Q: How does a small helical protein hold a surface that mixes oily patches, arginines, acids and bare loop backbone? The target is a bacterial protein of the carboxymuconolactone decarboxylase family, and the binder is a minibinder of 80 residues.
Target sequence: MKDLHQKGRDVVGELIPDGKARLDKIFEVAPGLEELAVGVVYGHLRSRPALDARTREAAAISAIIASGGAGTPIRVHTRTGLSSGLAPAEITEIVTEAAAFSGFPRGDGPRTHQGGVRGSWRARAARSGAA
Starting binder sequence: SSEFEYRKERLLRIGAHVMLAMIESGALKKYPTDKIKEAAEKVLENPNEETLSNFEKLYIKIMEDEEKQEKIAEVAKELQ

The predicted pose of the binder on its target:
Amino acid sequence: MKDLHQKGRDVVGELIPDGKARLDKIFEVAPGLEELAVGVVYGHLRSRPALDARTREAAAISAIIASGGAGTPIRVHTRTGLSSGLAPAEITEIVTEAAAFSGFPRGDGPRTHQGGVRGSWRARAARSGAA
Amino acid sequence: SSEFEYRKERLLRIGAHVMLAMIESGALKKYPTDKIKEAAEKVLENPNEETLSNFEKLYIKIMEDEEKQEKIAEVAKELQ
Repeated sequence: MKDLHQKGRDVVGELIPDGKARLDKIFEVAPGLEELAVGVVYGHLRSRPALDARTREAAAISAIIASGGAGTPIRVHTRTGLSSGLAPAEITEIVTEAAAFSGFPRGDGPRTHQGGVRGSWRARAARSGAA
Repeated sequence: SSEFEYRKERLLRIGAHVMLAMIESGALKKYPTDKIKEAAEKVLENPNEETLSNFEKLYIKIMEDEEKQEKIAEVAKELQ
């Protein structure tokens, strides 16, 4: 039987054509972290039955945006989101939704930035999603 | 307000990363992507009003077309 880490690497390889080569580069600099993160996310969590792959990717993209992340994690999960069955329009709607409710620091302090999106960009984002 | 501008700029920087990943993966191969690829790259190099506005226009056009194409395909299937 394959162990959890090997199962996770296989899943990444299915989702991203060069995925295993990318993981090998991470393994060179942080082998313990690569083994744990890949095994947990792709080997274990992705196999759990309560959410389908599409929903898990939407949650991952949303969590990255809410944490203030960008760049490589967003690019990775755009690719794995497409491979998991999210359409381009669905990915942009997930990004728009998550960005509308984030942009303040994690752990927030005493206020929310409610209402900061009242106006044209919320209406534009909704129209692009509804069309 | 500066809050609105911050959130809009962040959304467009995220959108630039998304667009580049979609182009790289072949998800938008039916479109001529040279202009939007360049616009996304310019946002990531120097996010300012000009680069953000140029990218936003192209990003919205492509995504609105994608949504319309999916709706047309669904209606066509239902009529068969």

A: It has to answer each patch in kind. The target offers nonpolar side chains (I65, L82, P88, V95), arginines (R75, R79), acids (E90, E93) and loops around G69 and S102 whose backbone can take hydrogen bonds. In the starting model, helix 1 of the binder does most of the work: I14 packs on I65 and V95, M22 on T78, P88 and I91, R7 and R10 hydrogen-bond to loop backbone, and E24 forms a salt bridge with R79. Helix 3 adds Y59 and M63 against T92. Every verdict here condenses how a structure prediction model sees the interface; none comes from a lab bench.

Q: The first trial is a swap on helix 3, E to T at position 70. Does it hurt the binder's binding?

A: No, predicted binding is essentially unchanged, and the running best stays as it is. E70 only grazes the target's A87 and A89, and T70 grazes A89 alone. With so little contact either way, there is probably little to lose.

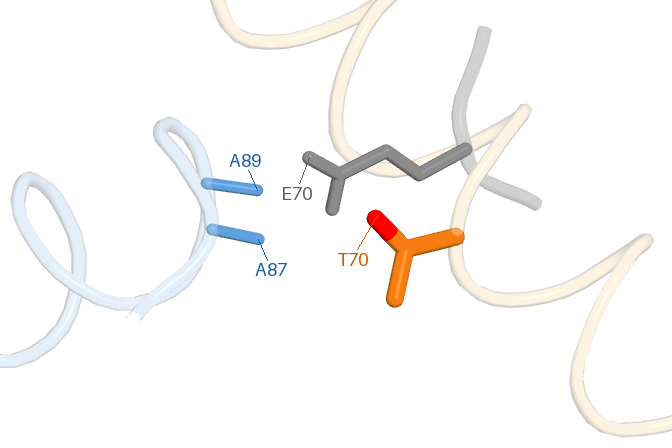
E to T at position 70, near target residues A87 and A89, with the old side chain gray, the new one orange and the target blue. In every panel, a dashed line is a polar contact in that particular model; the discussion ignores those that don't recur across predictions.

Q: Next, E to L at position 3, near the start of helix 1. How does this variant bind compared with the running best?

A: It is predicted to bind just as the running best does, so the swap is not kept. E3 hydrogen-bonds to the target's H113 and packs on it. L3 cannot make that bond and packs on P105 instead, in a slightly moved pose. A nonpolar contact seems to stand in for the polar one.

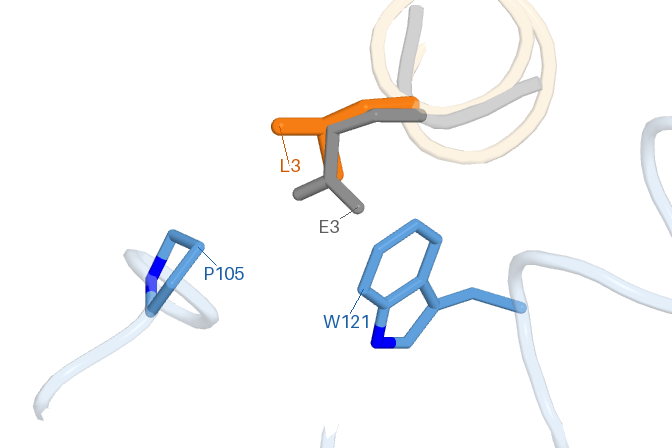
E to L at position 3, with target residues P105 and W121.

Q: K to R at position 68, on helix 3: does it weaken binding?

A: No, predicted binding looks unaffected, and the running best is retained. Neither K68 nor R68 holds a steady contact with the target, and both carry a positive charge, so the surface probably sees little difference.

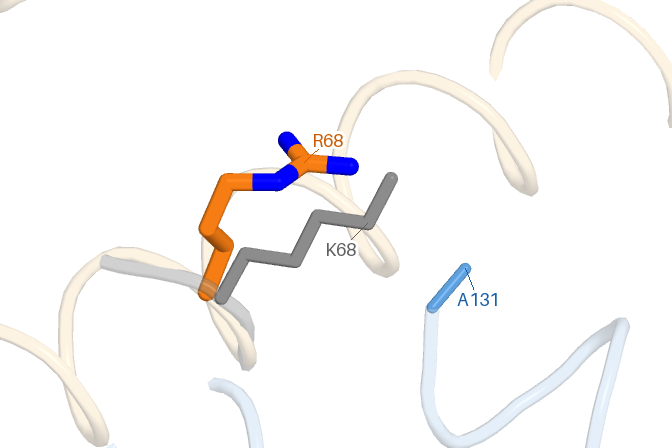
K to R at position 68, with target residue A131.

Q: Now L to I at position 20, on helix 1. If this variant were made, would it lose grip on the target?

A: No, its grip is predicted to tighten, and I20 is carried forward. The contacts don't show why. Both side chains pack on the target's R75, the pose shifts, and two contacts elsewhere disappear: R7's hydrogen bond to the backbone of S102 and A27's packing on L82.

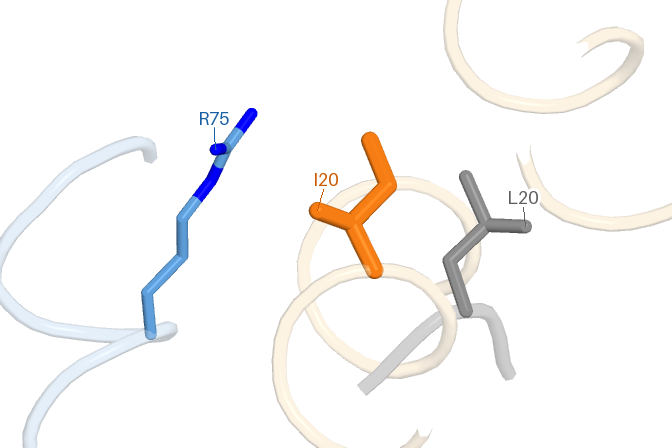
L to I at position 20, with target residue R75.

Q: Position 3 again, this time E to W. Does it hurt the binder's binding?

A: No, predicted binding is essentially unchanged, and E3 stays. In the running best, E3 now only brushes the target's F104. W3 packs on that ring, a sensible aromatic pairing, but the pose moves and the extra contact brings no predicted gain. Three quite different side chains have now fared alike here.

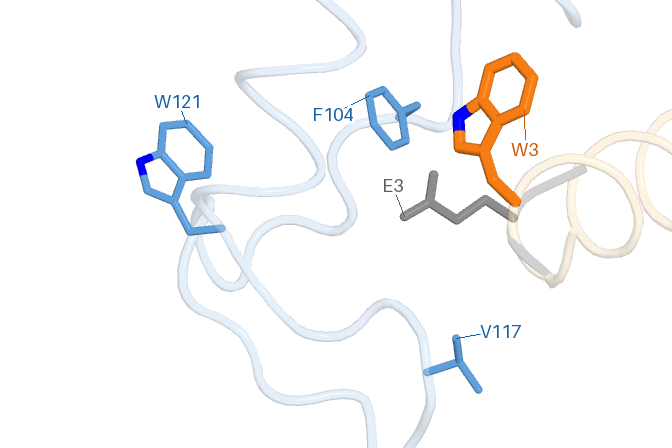
E to W at position 3, with target residues F104, V117 and W121.

Q: A triple swap: R to K at position 7 and I to R at position 14, both on helix 1, with E to F at position 66 on helix 3. How does this variant bind compared with the running best?

A: It is predicted to bind about as well, so none of the three is kept. R14 gives up I14's packing on V95 but still packs on I65, and it gains hydrogen bonds to the backbone of I65, G68 and G69. K7 packs on F104 and P105, while F66 packs on P88, A89 and T92, where E66 made only light contact. R10 loses its bond to the backbone of I65. Gains and losses may cancel, but the trial cannot separate the three swaps.

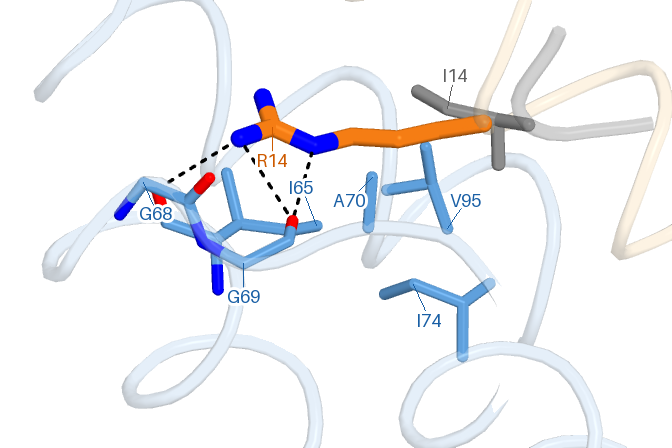
I to R at position 14, with target residues I65, G68, G69, A70, I74 and V95.

Q: E to I at position 24, toward the end of helix 1: does it weaken binding?

A: Yes, by a large margin in the prediction, and E24 stays. E24 forms a salt bridge with the target's R79. Isoleucine has no charge to offer that arginine, which likely explains much of the damage. The model no longer settles on a trustworthy placement for the variant, so its new contacts cannot be read.

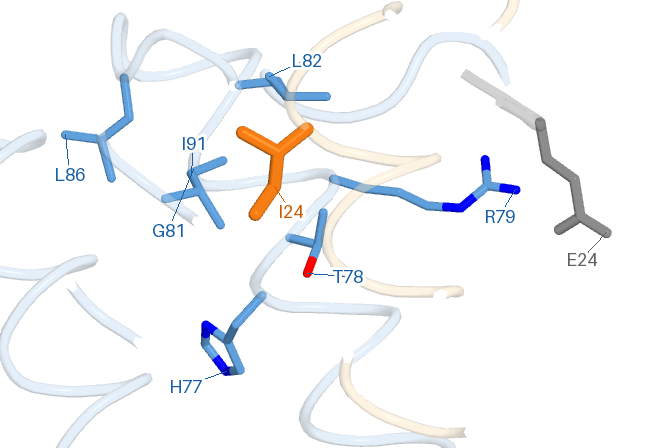
E to I at position 24, with target residues H77, T78, R79, G81, L82, L86 and I91.

Q: Back to position 70, now E to L. If this variant were made, would it lose grip on the target?

A: No, its grip is predicted to tighten, and L70 joins I20 in the running best. E70 only skims A87 and A89, whereas L70 packs on A89 and E90. A larger nonpolar surface beside alanine plausibly helps, which fits the flat result for the small, polar threonine. The pose also shifts, and R7 regains its hydrogen bond to the backbone of S102.

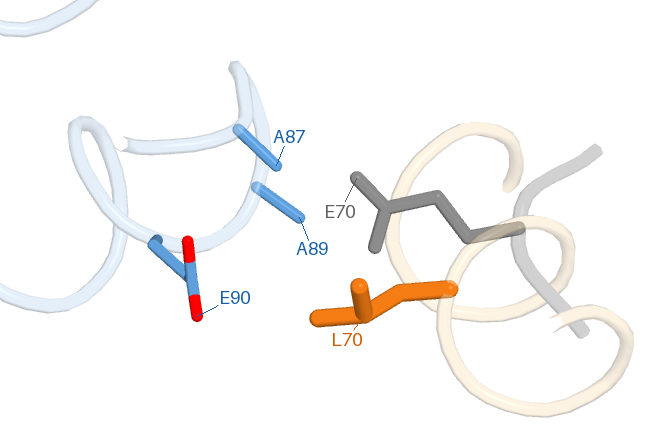
E to L at position 70, with target residues A87, A89 and E90.

Q: S to L at position 1, in the loose start of the chain. Does it hurt the binder's binding?

A: No, predicted binding is essentially unchanged, and S1 stays. Neither residue steadily touches the target. R7 loses its bond to the backbone of S102, apparently without cost to the overall prediction.

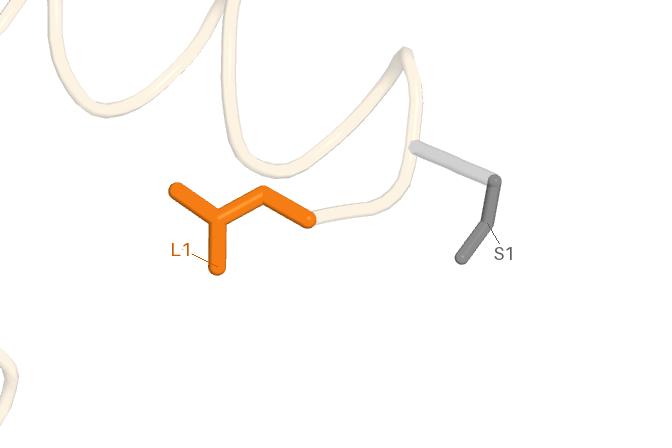
S to L at position 1, with no target residue close enough to draw.

Q: I to V at position 23, on helix 1: how does this variant bind compared with the running best?

A: It is predicted to bind just as the running best does, and I23 remains. Both side chains are nonpolar and neither has a steady contact with the target, so a small trim probably matters little. R7's bond to S102 drops out again, with no visible penalty.

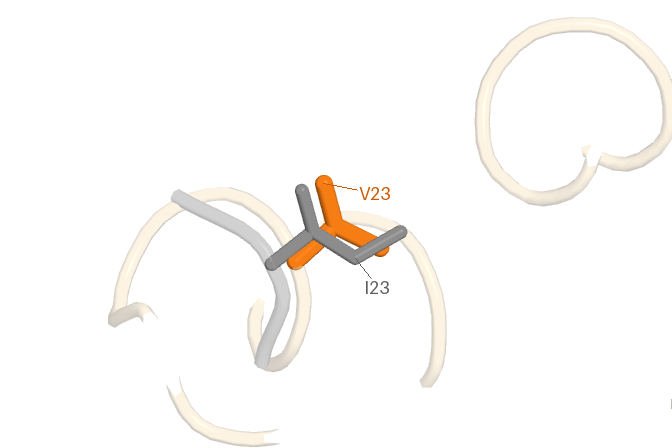
I to V at position 23, with no target residue close enough to draw.

Q: K to A at position 37, on helix 2. Does it weaken binding?

A: No, predicted binding looks unaffected, and K37 stays. Neither K37 nor A37 steadily meets the target, so removing the charge likely changes nothing that the target can feel.

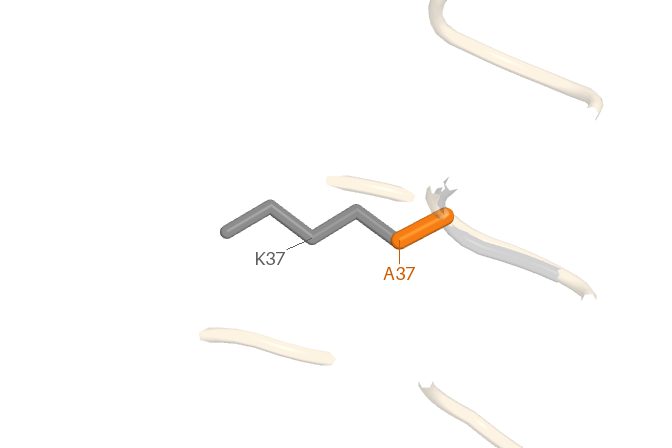
K to A at position 37, with no target residue close enough to draw.

Q: E to I at position 66, on helix 3. If this variant were made, would it lose grip on the target?

A: Yes, its grip is predicted to loosen greatly, and E66 stays. E66 packs on the target's P88 and A89, while I66 makes only slight contact with them. That loss points the right way but looks too small to explain so large a drop. R7's lost bond to S102 is a poor culprit, since it also vanished in the S1 and I23 trials without harm.

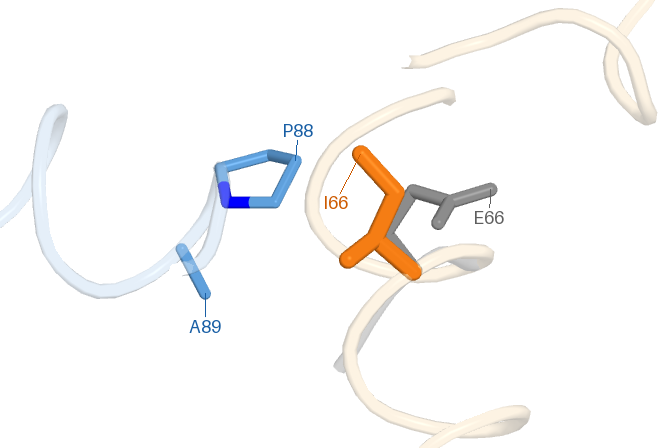
E to I at position 66, with target residues P88 and A89.

Q: One residue along, E to I at position 67. Does it hurt the binder's binding?

A: Yes, it is predicted to hurt binding, so E67 is retained. The contacts don't explain it: E67 lightly touches A89, and I67 lightly touches A89 and E93. Removing a negative charge near the acidic E93 might have been expected to help, yet the prediction goes the other way.

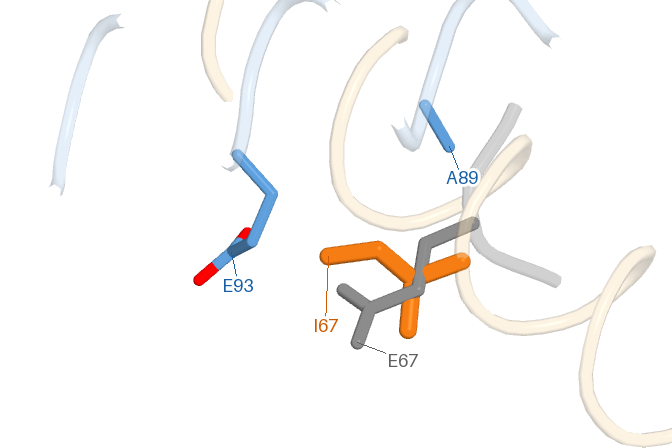
E to I at position 67, with target residues A89 and E93.

Q: Position 20 once more, from I to F. How does this variant bind compared with the running best?

A: It is predicted to bind equally well, and I20 stays. Both side chains pack on R75. With F20, R10 also packs on I65 and H17 on I74, but L28 no longer packs on P88, so the changes may offset one another.

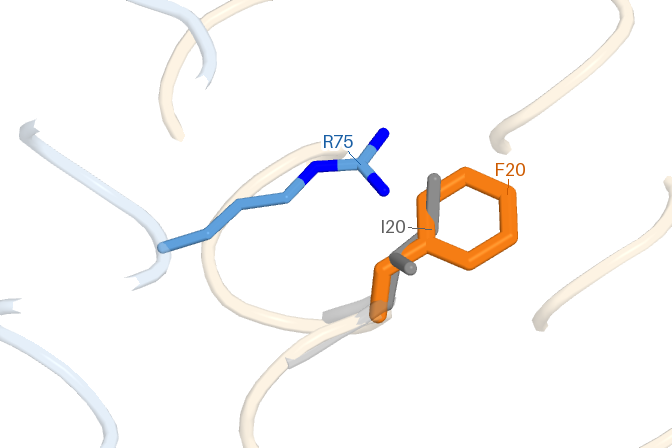
I to F at position 20, with target residue R75.

Q: Three swaps together on helix 1: E to D at position 5, R to Y at position 7 and R to L at position 10. Does the set weaken binding?

A: No, predicted binding looks unaffected, and none of the set is kept. R7 hydrogen-bonds to the backbone of A99, A100 and S102 and packs on F104. Y7 bonds to the backbone of T96 and packs on A99, A100 and F104. R10 gives up its bonds to S102 and the backbone of I65, and L10 packs on A99. Position 5 touches nothing steadily before or after. Packing may make up for the lost polar bonds, though the individual effects stay hidden.

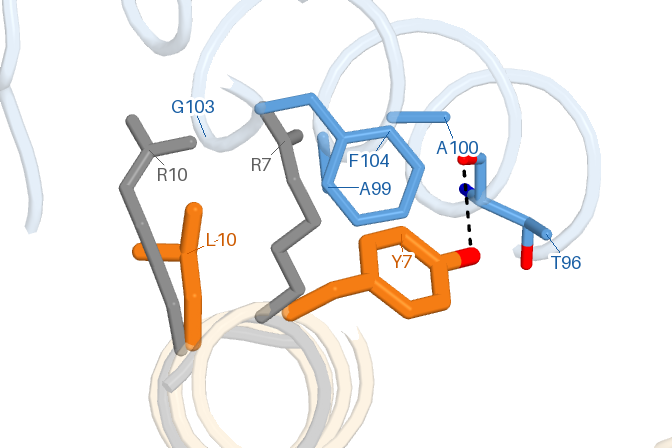
R to Y at position 7 and R to L at position 10, with target residues T96, A99, A100, G103 and F104.

Q: Another set: G to L at position 15 on helix 1, E to K at position 38 on helix 2, and E to Q at position 74 on helix 3. If this variant were made, would it lose grip on the target?

A: No, its grip is predicted to tighten, and all three swaps are carried forward. G15 has no side chain to reach the target, while L15 packs on T92 and V95. That new nonpolar contact is the likeliest contributor, since positions 38 and 74 have no steady contact before or after, but no trial tests it alone. The pose shifts: I14 gains I74, while M22 loses T78 and I91, and E66 loses A89.

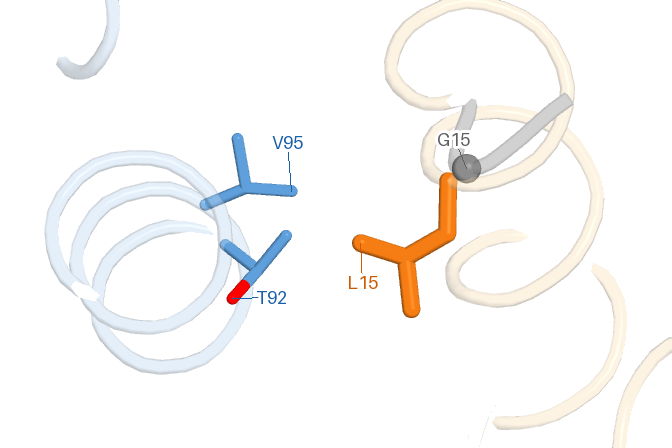
G to L at position 15, with target residues T92 and V95.

Q: Which design is the overall best, then?

A: The last one, with L15, I20, K38, L70 and Q74. It is predicted to bind far better than the start.
Final binder sequence: SSEFEYRKERLLRILAHVMIAMIESGALKKYPTDKIKKAAEKVLENPNEETLSNFEKLYIKIMEDEEKQLKIAQVAKELQ

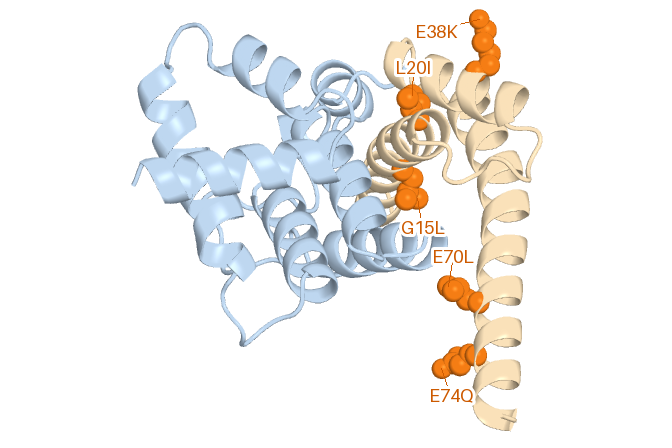
The whole final complex, target pale blue and binder pale orange, with the side chains that differ from the start as orange spheres.

Q: What does this target want from a binder?

A: The predictions favor a helix 1 that matches the surface patch by patch. Position 24 needs an acid facing R79; isoleucine there is the clearest thing to avoid. Position 14 suits a nonpolar side chain against I65, I74 and V95, although arginine was tolerated within a triple swap. Leucine at 15 looks useful against T92 and V95, but its credit is shared with two other swaps. At position 20, isoleucine is favored over leucine, and phenylalanine does equally well.

On helix 3, position 70 favors leucine beside A87 and A89, where threonine gains nothing. Positions 66 and 67 are best left as glutamate rather than isoleucine, for reasons the contacts leave partly open; phenylalanine at 66 was tolerated, but only in company.

Positions 7 and 10 can reach loop backbone through arginine, yet a joint change to tyrosine and leucine costs nothing in the prediction, so those bonds look replaceable. Position 3 accepts acidic, nonpolar or aromatic side chains alike. The swaps tried at 1, 23, 37 and 68, away from steady contact, change little. Extra contact alone is no guarantee of a better prediction; keeping the charge pair and filling nonpolar gaps is the safer guide.